# Designing an antibody against a fatty acid-binding protein-like target

The target was a fatty acid-binding protein-like sequence from *Leptinotarsa decemlineata*, the Colorado potato beetle. The site poses a mixed chemical problem. A nonpolar patch, built from target Leu19, Leu20 and Leu120, lies close to charged residues such as Lys22, Glu97 and Glu121, and to polar backbone around Thr23 and Gly24. A binder has to cover the first without leaving the others unanswered.

Target sequence: MVQISGRYQHVENVNFFELLKKTGATDEQASAGDKTRAIMTVALDGDRVRIKLEGFGEDIENHFVLGQESDEKLQKGIVSKTTVTKEGDTLKFVAKENGSETYSRLYKFTDSGLEVIMNLEGFEAKRIYKRL

Starting antibody, heavy then light variable domain: VH: EVQLVESGGGLVQPGGSLRLSCAASGFTFSNANSHWVRQATGKGLEWVSGINPFGYENYPDSVKGRFTISRENAKNSLYLQMNSLRAGDTAVYYCARHDPKHKGLFNLMAVWGQGTTVTVSS VL: DIQMTQSPSTLSASVGDRVTITCRASQSISDELAWYQQKPGKAPKLLIYKASTLESGVPSRFSGSGSGTEFTLTISSLQPDDFATYYCKQLITARTFGQGTKVEIK

Here is the predicted structure of the unmutated complex.
């Protein structure tokens, strides 16, 4: 069984620059976002999940209860209506609008770290973290 | 039904400021690329600002440094703060956004408000 | 920036006519093009996206074609409701619309 609670250091992206560009970021904005190296702290206690992200813009902490829709804080005061579920060593975050998934991500935990797979309206990108 | 309603237009002197608002129903601004587009009388459409789900803001050179786009989550609203207004900013201002049903077409302005009129005149 | 040029600027036509409007991009935009209809005092309405895909609720007499740099909007049989101004827009960025084509009654 993989320990989900822990601290994780961002080390690599896949298609993240391209995702930022696709959603309207300039080359400069996308490059800066792609180069940012963040630390994520994850705490899982029963059905409660706390996720703190530091070093990617404003530091942000979110609290979720598995299976319940909640307000997820994003950068620049943006809020998403997000439901988090857990299947094995994976947490799934889903935002919906008018019945359609608009933003989702999977947090896949392994012995070596955490892979965050993002899907924004069918476009997939990854942020890869190592376990600290 | 998804609807966008602009407000805050009016008459303002050159050099003045004005804040436009766009209220959404049936969806949230936090999950969408959202835009302001203006149209002067008898002229074409001109994009003047956008904000994406990650909070990145964009502006053409004609308004950069004078206009600021923002969101207010509690009111499900998009704003345009317009400073140092000039006669050339006189236009109908529309808010617009993409629709997730088009799957990844973030620059497709699929939903539009009815517009609010800004007149910059001495 | 990607420049979008429409032709003609104004077109006079009668009910029942076949109408064709062209849009040219200054560089290849693949199929990333939308067409909008706008009537006086109203916001633009989406007609076509991805060059040729008809938006839900748009009459089948509207069609789009093209890729790369050359695109057309066709109205196969003009109806009274179709007298309006039409805009193309590239979908690569938020930035540029064509200058518009006004379709007037002859």
């Amino acid at each position: 069984m993989v320990q989900i609670s822990g601290r994780y250091q961002h080390v690599e992206n896949v298609n993240f620059f391209e995702l930022l560009k696709k959603t309207g970021a300039t080359d400069e904005q996308a490059s800066a976002g792609d180069k940012t190296r963040a630390i994520m702290t994850v705490a899982l206690d029963g059905d409660r999940v706390r996720i703190k992200l530091e070093g990617f813009g404003e530091d942000i902490e979110n609290h979720f209860v598995l299976g319940q829709e909640s307000d997820e804080k994003l950068q620049k005061g943006i809020v998403s209506k997000t439901t988090v579920t857990k299947e094995g060593d994976t947490l799934k975050f889903v935002a919906k609008e008018n019945g359609s998934e608009t933003y989702s991500r999977l947090y896949k935990f392994t012995d070596s770290g955490l892979e965050v797979i993002m899907n924004l309206e069918g476009f997939e990108a990854k942020r890869i973290y190592k376990r600290l | 039904e998804v609807q966008l309603v602009e407000s805050g237009g009016g008459l303002v002197q050159p050099g003045g400021s004005l804040r436009l608002s766009c209220a959404a129903s049936g969806f949230t601004f936090s999950n969408a690329n959202s835009h302001w587009v203006r149209q002067a009388t008898g002229k074409g459409l001109e994009w003047v600002s956008g904000i994406n789900p990650f909070g990145y803001e964009n502006y053409p050179d004609s308004v950069k440094g004078r206009f600021t786009i923002s969101r207010e989550n509690a009111k499900n609203s998009l704003y345009l703060q317009m400073n140092s207004l000039r006669a050339g900013d006189t236009a109908v201002y529309y808010c617009a956004r993409h629709d997730p049903k088009h799957k990844g077409l973030f620059n497709l302005m699929a939903v539009w408000g009815q517009g609010t009129t800004v007149t910059v005149s001495s | 920036d990607i420049q979008m040029t429409q032709s003609p600027s104004t077109l006079s036509a009668s009910v029942g006519d076949r109408v064709t409007i062209t849009c040219r991009a200054s560089q290849s935009i693949s199929d990333e093009l939308a067409w909008y209809q706008q009537k006086p005092g109203k916001a633009p309405k989406l007609l076509i996206y991805k060059a040729s895909t008809l938006e839900s609720g748009v009459p089948s007499r509207f069609s789009g074609s093209g890729s790369g740099t050359e695109f057309t909007l066709t109205i196969s049989s003009l109806q009274p409701d179709d007298f309006a101004t039409y805009y193309c827009k590239q979908l690569i960025t938020a930035r540029t619309f064509g200058q518009g084509t006004k379709v007037e009654i002859k």

Residues are numbered sequentially along each chain. The structures are computed models, and every effect on binding reported here comes from a calculated interface score, not an experiment.

In the starting model the heavy chain made all the notable contacts. Heavy Phe54, in CDR-H2, packed on the leucine patch. Heavy Asn52 and Asn58 hydrogen-bonded to the backbone of target Thr23 and Gly24, and heavy Arg97 formed a salt bridge with target Glu97. This was the first template.

## Design 1: leucine in place of heavy Phe54

The edit, at the tip of CDR-H2, ranked worse, and the template stayed as it was. Phe54 had packed on target Leu19, Leu20 and Leu120; Leu54 made only slight contact with Leu20 and Ile78. The likely reason is size: leucine is smaller than phenylalanine and lacks its flat ring.

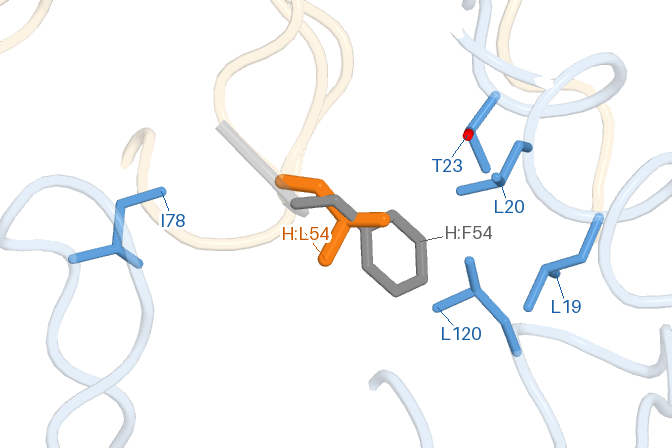
Leucine (orange) in place of heavy Phe54 (gray), with target Leu19, Leu20, Thr23, Ile78 and Leu120 in blue. Throughout, dashed lines are the polar contacts of just the one model drawn; the text counts only contacts that most of the models share.

## Design 2: four edits in CDR-H2 and CDR-H3

This design put isoleucine in place of Phe54, arginine in place of Tyr56, arginine in place of Lys103 and leucine in place of Gly104, all heavy. It ranked far worse, so the template was kept. The model could not place this variant reliably on the target, so its contacts cannot be read, nor can the blame be divided among the edits.

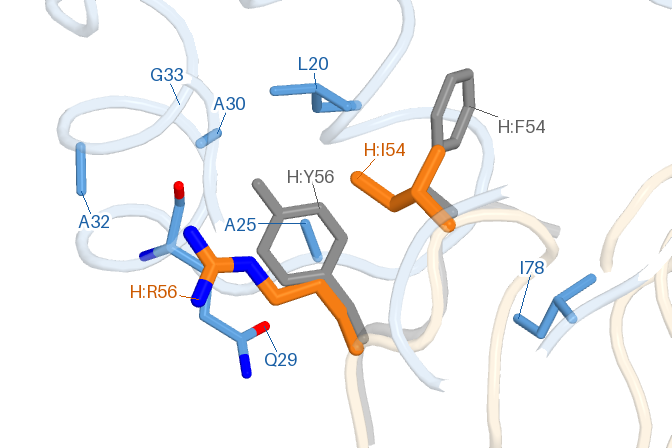
Isoleucine in place of heavy Phe54 and arginine in place of heavy Tyr56, laid onto the earlier design's pose, near target Leu20, Ala25, Gln29, Ala30, Ala32, Gly33 and Ile78.

## Design 3: lysine in place of heavy Tyr56

Predicted binding was greatly reduced by this single CDR-H2 edit, and the template did not change. Tyr56 had packed on target Leu20, Ala25 and Gln29, whereas Lys56 held no steady contact. A charged chain probably suits this largely nonpolar spot poorly.

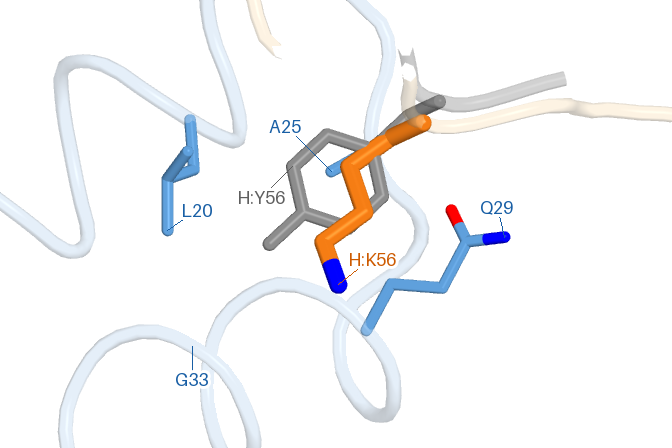
Lysine in place of heavy Tyr56, with target Leu20, Ala25, Gln29 and Gly33.

## Design 4: four edits, with tyrosine at heavy 54

Here tyrosine stood in place of Phe54, serine in place of Asn58, arginine in place of Lys103 and isoleucine in place of Phe106, all heavy. The design ranked far worse and was set aside. The whole binder shifted: Tyr54 left the leucines for target Tyr103, Arg105, Met118 and Asn119, and hydrogen-bonded to the backbone of Ser104 and Asn119. New contacts were plentiful, yet they did not compensate. Which edit caused the shift is unknown.

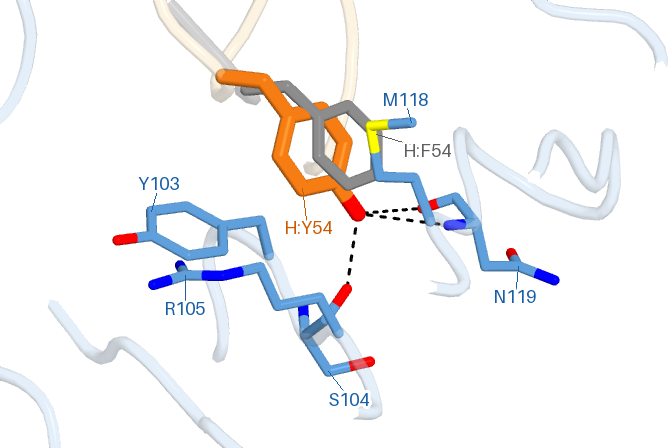
Tyrosine in place of heavy Phe54, with the old binder laid onto the new pose, near target Tyr103, Ser104, Arg105, Met118 and Asn119.

## Design 5: four edits across CDR-H1 and CDR-H2

Leucine in place of Ser30, alanine in place of Asn31, arginine in place of Asn52 and tyrosine in place of Pro53, all heavy, ranked worse together; the template held. Tyr53 gained packing on target Thr23 and Leu120. Against that, hydrogen bonds to target Val79, Ser80 and Thr23 disappeared with the side chains at 30, 31 and 52. That lost polar pairing may explain the result, though no edit was tested alone.

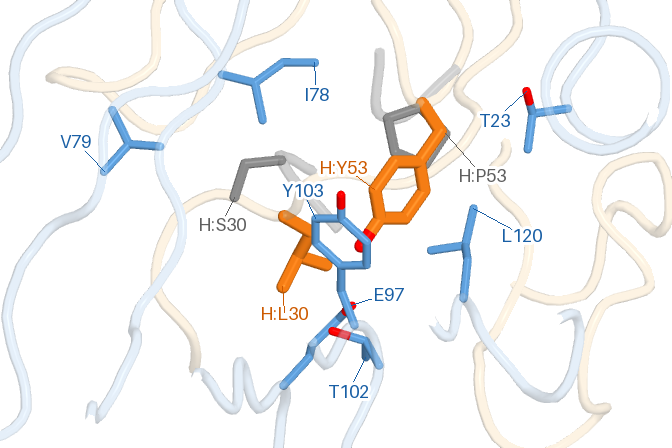
Leucine in place of heavy Ser30 and tyrosine in place of heavy Pro53, with target Thr23, Ile78, Val79, Glu97, Thr102, Tyr103 and Leu120.

## Design 6: leucine in place of heavy Pro53

This CDR-H2 edit ranked better and became the new template. Pro53 had touched the target only lightly; Leu53 packed on target Leu74, Tyr103 and Leu120. Its larger nonpolar side chain probably covered more of the greasy surface. Neighboring Phe54 exchanged its contact with Leu120 for one with Met118.

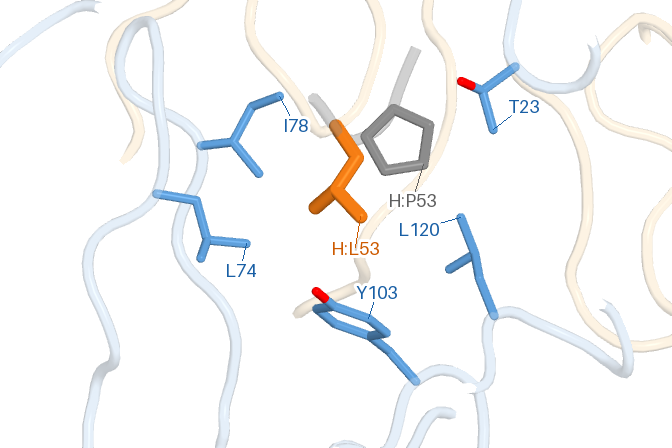
Leucine in place of heavy Pro53, with target Thr23, Leu74, Ile78, Tyr103 and Leu120.

## Design 7: arginine in place of heavy Thr28

With this CDR-H1 edit, predicted binding was essentially unchanged, and the template stayed. Thr28 had made slight contact with target Glu97, while Arg28 lay against Lys81. Two positive charges offer each other no attraction, which may be why the added contact bought nothing.

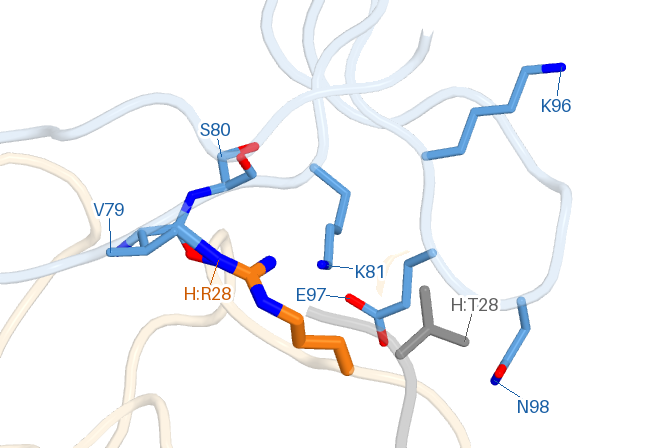
Arginine in place of heavy Thr28, with target Val79, Ser80, Lys81, Lys96, Glu97 and Asn98.

## Design 8: aspartate in place of heavy Asn31

The edit, in CDR-H1, ranked worse and was not carried forward. In the template, Asn31 packed on target Tyr103. Asp31 gave that up for a hydrogen bond to Ser80. A negative charge was probably a poor exchange for contact with an aromatic ring.

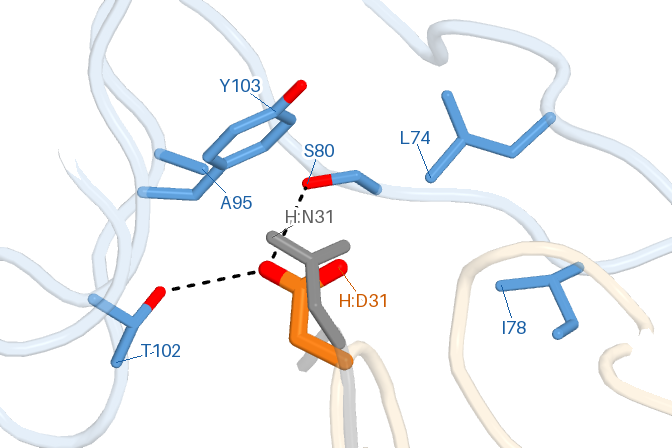
Aspartate in place of heavy Asn31, with target Leu74, Ile78, Ser80, Ala95, Thr102 and Tyr103.

## Design 9: threonine in place of heavy Ser34, phenylalanine in place of heavy Asn107

Together these edits improved predicted binding, and both entered the template. Residue 34, in CDR-H1, had no steady target contact before or after. In CDR-H3, Asn107 had only grazed the target, but Phe107 packed on target Lys22, Thr23 and Gly24. That broader contact is a plausible source of the gain, although the two edits were never separated.

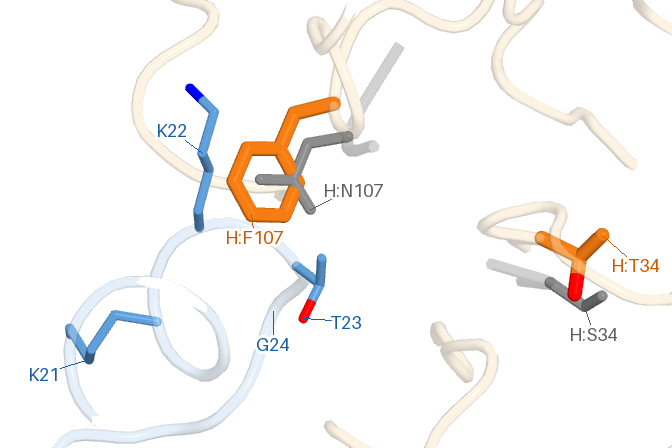
Phenylalanine in place of heavy Asn107 and threonine in place of heavy Ser34, with target Lys21, Lys22, Thr23 and Gly24.

## Design 10: three CDR-H3 edits and one in the light chain

Arginine in place of heavy His98, proline in place of heavy Phe106, asparagine in place of heavy Phe107 and asparagine in place of light Thr93 ranked worse as a group. The template was retained. Arg98 formed a salt bridge with target Glu121, but Pro106 lost contact with Leu120 and Glu121, and Asn107 replaced its packing with a hydrogen bond to the backbone of Lys22. Light residue 93 touched nothing steadily either way. Lost aromatic surface may have contributed.

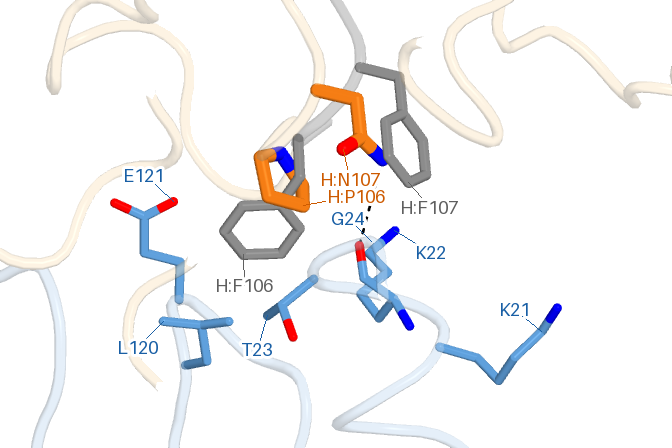
Proline in place of heavy Phe106 and asparagine in place of heavy Phe107, with target Lys21, Lys22, Thr23, Gly24, Leu120 and Glu121.

## Design 11: arginine in place of heavy His98

On its own, this CDR-H3 edit ranked worse, leaving the template in place. His98 had hydrogen-bonded to target Glu121, and Arg98 turned that into a salt bridge. Heavy Pro100 lost its packing on the same glutamate, while Lys103 gained some. The contacts do not clearly explain the drop.

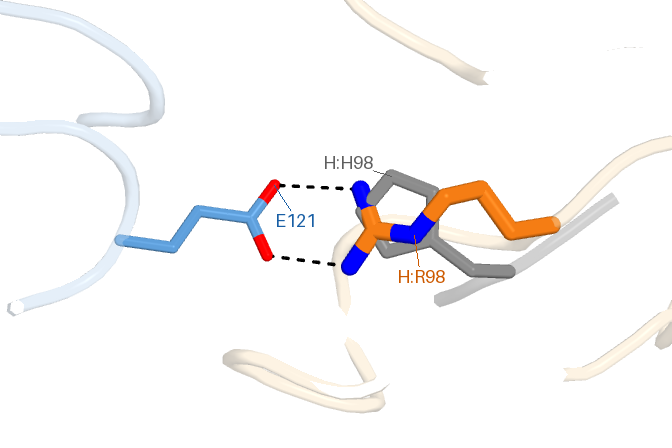
Arginine in place of heavy His98, with target Glu121.

## Design 12: four edits, with methionine at heavy 53 and 54

Methionine in place of Leu53, methionine in place of Phe54, histidine in place of Gly104 and aspartate in place of Phe107, all heavy, ranked far worse. The template survived. His104 added packing on target Glu121, Gly122 and Phe123. Elsewhere, Met53 lost Tyr103, Met54 lost Leu19, and Asp107 kept only slight contact with Lys22. The weakened nonpolar contacts may have outweighed the gain, but the shares cannot be assigned.

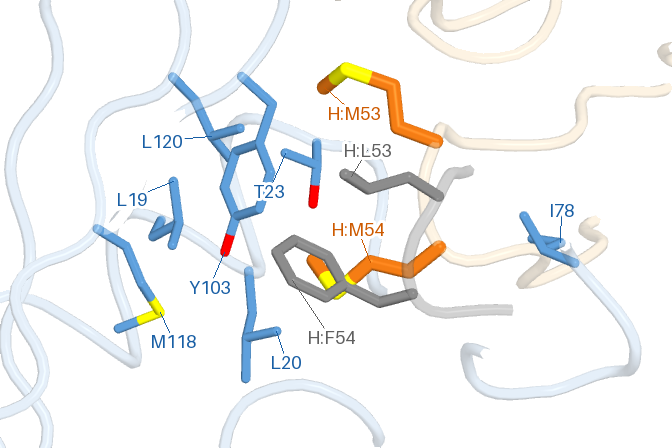
Methionine in place of heavy Phe54 and of heavy Leu53, with target Leu19, Leu20, Thr23, Ile78, Tyr103, Met118 and Leu120.

## Design 13: four edits, with serine at heavy 56

Aspartate in place of Gly26, proline in place of Gly55, serine in place of Tyr56 and glycine in place of Pro100, all heavy, left predicted binding greatly reduced, and the template unchanged. Pro55 did gain packing on target Gln75, Lys76 and Ile78. Ser56, however, kept only Ala25, and Gly100 kept only light contact with Glu121. Loss of side-chain bulk at 56 and 100 is a reasonable suspect, not a proven one.

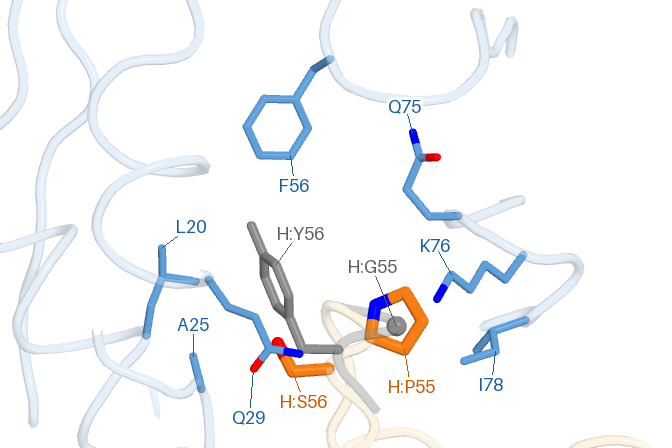
Serine in place of heavy Tyr56 and proline in place of heavy Gly55, with target Leu20, Ala25, Gln29, Phe56, Gln75, Lys76 and Ile78.

## Design 14: isoleucine in place of heavy Tyr56

This lone edit ranked better and was carried into the template. Ile56 still packed on target Ala25 and Gln29, though it lost Leu20. Around it, Phe54 gained target Phe16, Asn31 gained Tyr103, and Asn58 gained a hydrogen bond to Gln29. A compact nonpolar side chain appears to suit this spot.

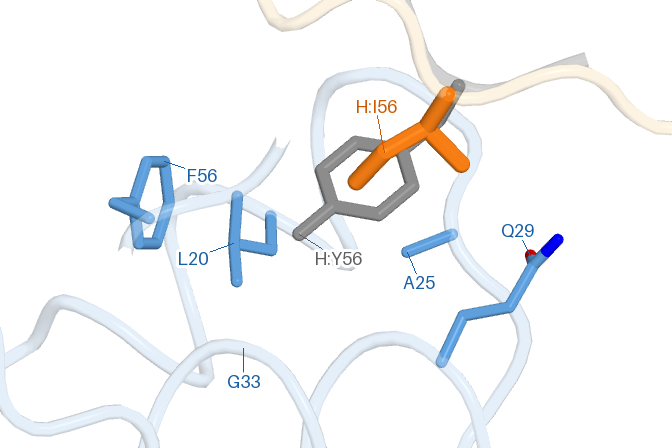
Isoleucine in place of heavy Tyr56, with target Leu20, Ala25, Gln29, Gly33 and Phe56.

## Design 15: three CDR-H1 edits and one in the light chain

Arginine in place of heavy Thr28, valine in place of heavy Asn31, serine in place of heavy Ala32 and proline in place of light Ala94 ranked better together, and all four joined the template. Val31 kept the packing on target Tyr103. Ser32 hydrogen-bonded to Glu97 through both its side chain and its backbone, where Ala32 had made no steady contact. Arg28 made only slight contact with Asn98, and light residue 94 made none. The new polar pairing with Glu97 may have helped, but the edits were not isolated.

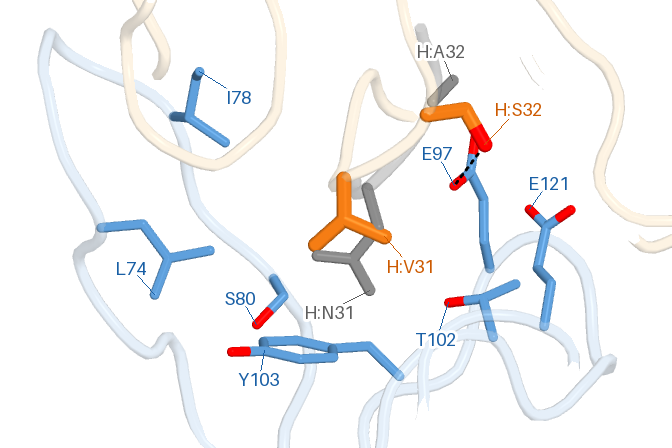
Valine in place of heavy Asn31 and serine in place of heavy Ala32, with target Leu74, Ile78, Ser80, Glu97, Thr102, Tyr103 and Glu121.

## The best design

Design 15 was the overall best, and it ranked far better than the starting antibody. It carried the edits of designs 6, 9, 14 and 15.

Final sequence, heavy then light variable domain: VH: EVQLVESGGGLVQPGGSLRLSCAASGFRFSVSNTHWVRQATGKGLEWVSGINLFGIENYPDSVKGRFTISRENAKNSLYLQMNSLRAGDTAVYYCARHDPKHKGLFFLMAVWGQGTTVTVSS VL: DIQMTQSPSTLSASVGDRVTITCRASQSISDELAWYQQKPGKAPKLLIYKASTLESGVPSRFSGSGSGTEFTLTISSLQPDDFATYYCKQLITPRTFGQGTKVEIK

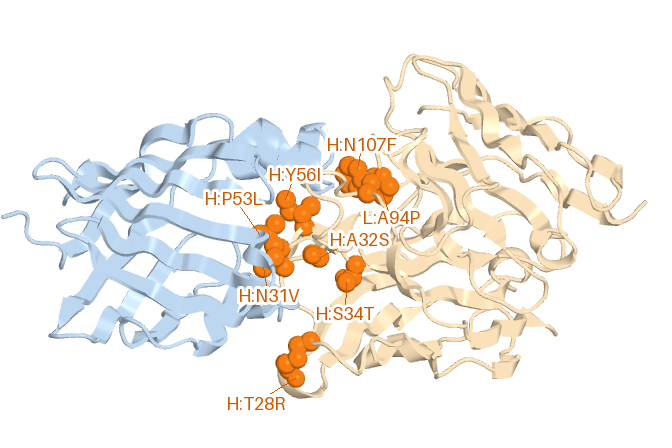
The whole final complex, target pale blue and binder pale orange, with side chains that differ from the start shown as orange spheres.

## What this target wants from a binder

The predictions favor a heavy-chain interface centered on CDR-H2. At heavy 54 they favor phenylalanine over the leucine patch: leucine alone ranked worse, while isoleucine, tyrosine and methionine appeared only in groups that failed to improve. At 53, leucine beat proline directly. At 56, a nonpolar side chain is favored: isoleucine outranked tyrosine, and lysine alone was strongly disfavored.

CDR-H3 seems to want aromatic side chains at 106 and 107, facing target Lys22 and Thr23, although the evidence there comes from combined edits. Histidine at 98 is favored over arginine, even though arginine formed a salt bridge with target Glu121.

In CDR-H1, residue 31 should keep contact with target Tyr103. Valine did so in a successful group, while aspartate alone ranked worse. Serine at 32 is a promising partner for target Glu97, with its own share untested. Asparagines at 52 and 58 are worth keeping for their hydrogen bonds near target Thr23 and Gly24, since designs replacing either one ranked worse, always alongside other edits.

What to avoid, then, is charge at 56 or a negative charge at 31, a smaller side chain at 54, and the assumption that any new contact is a gain. Several designs added contacts, even a salt bridge, and still ranked worse.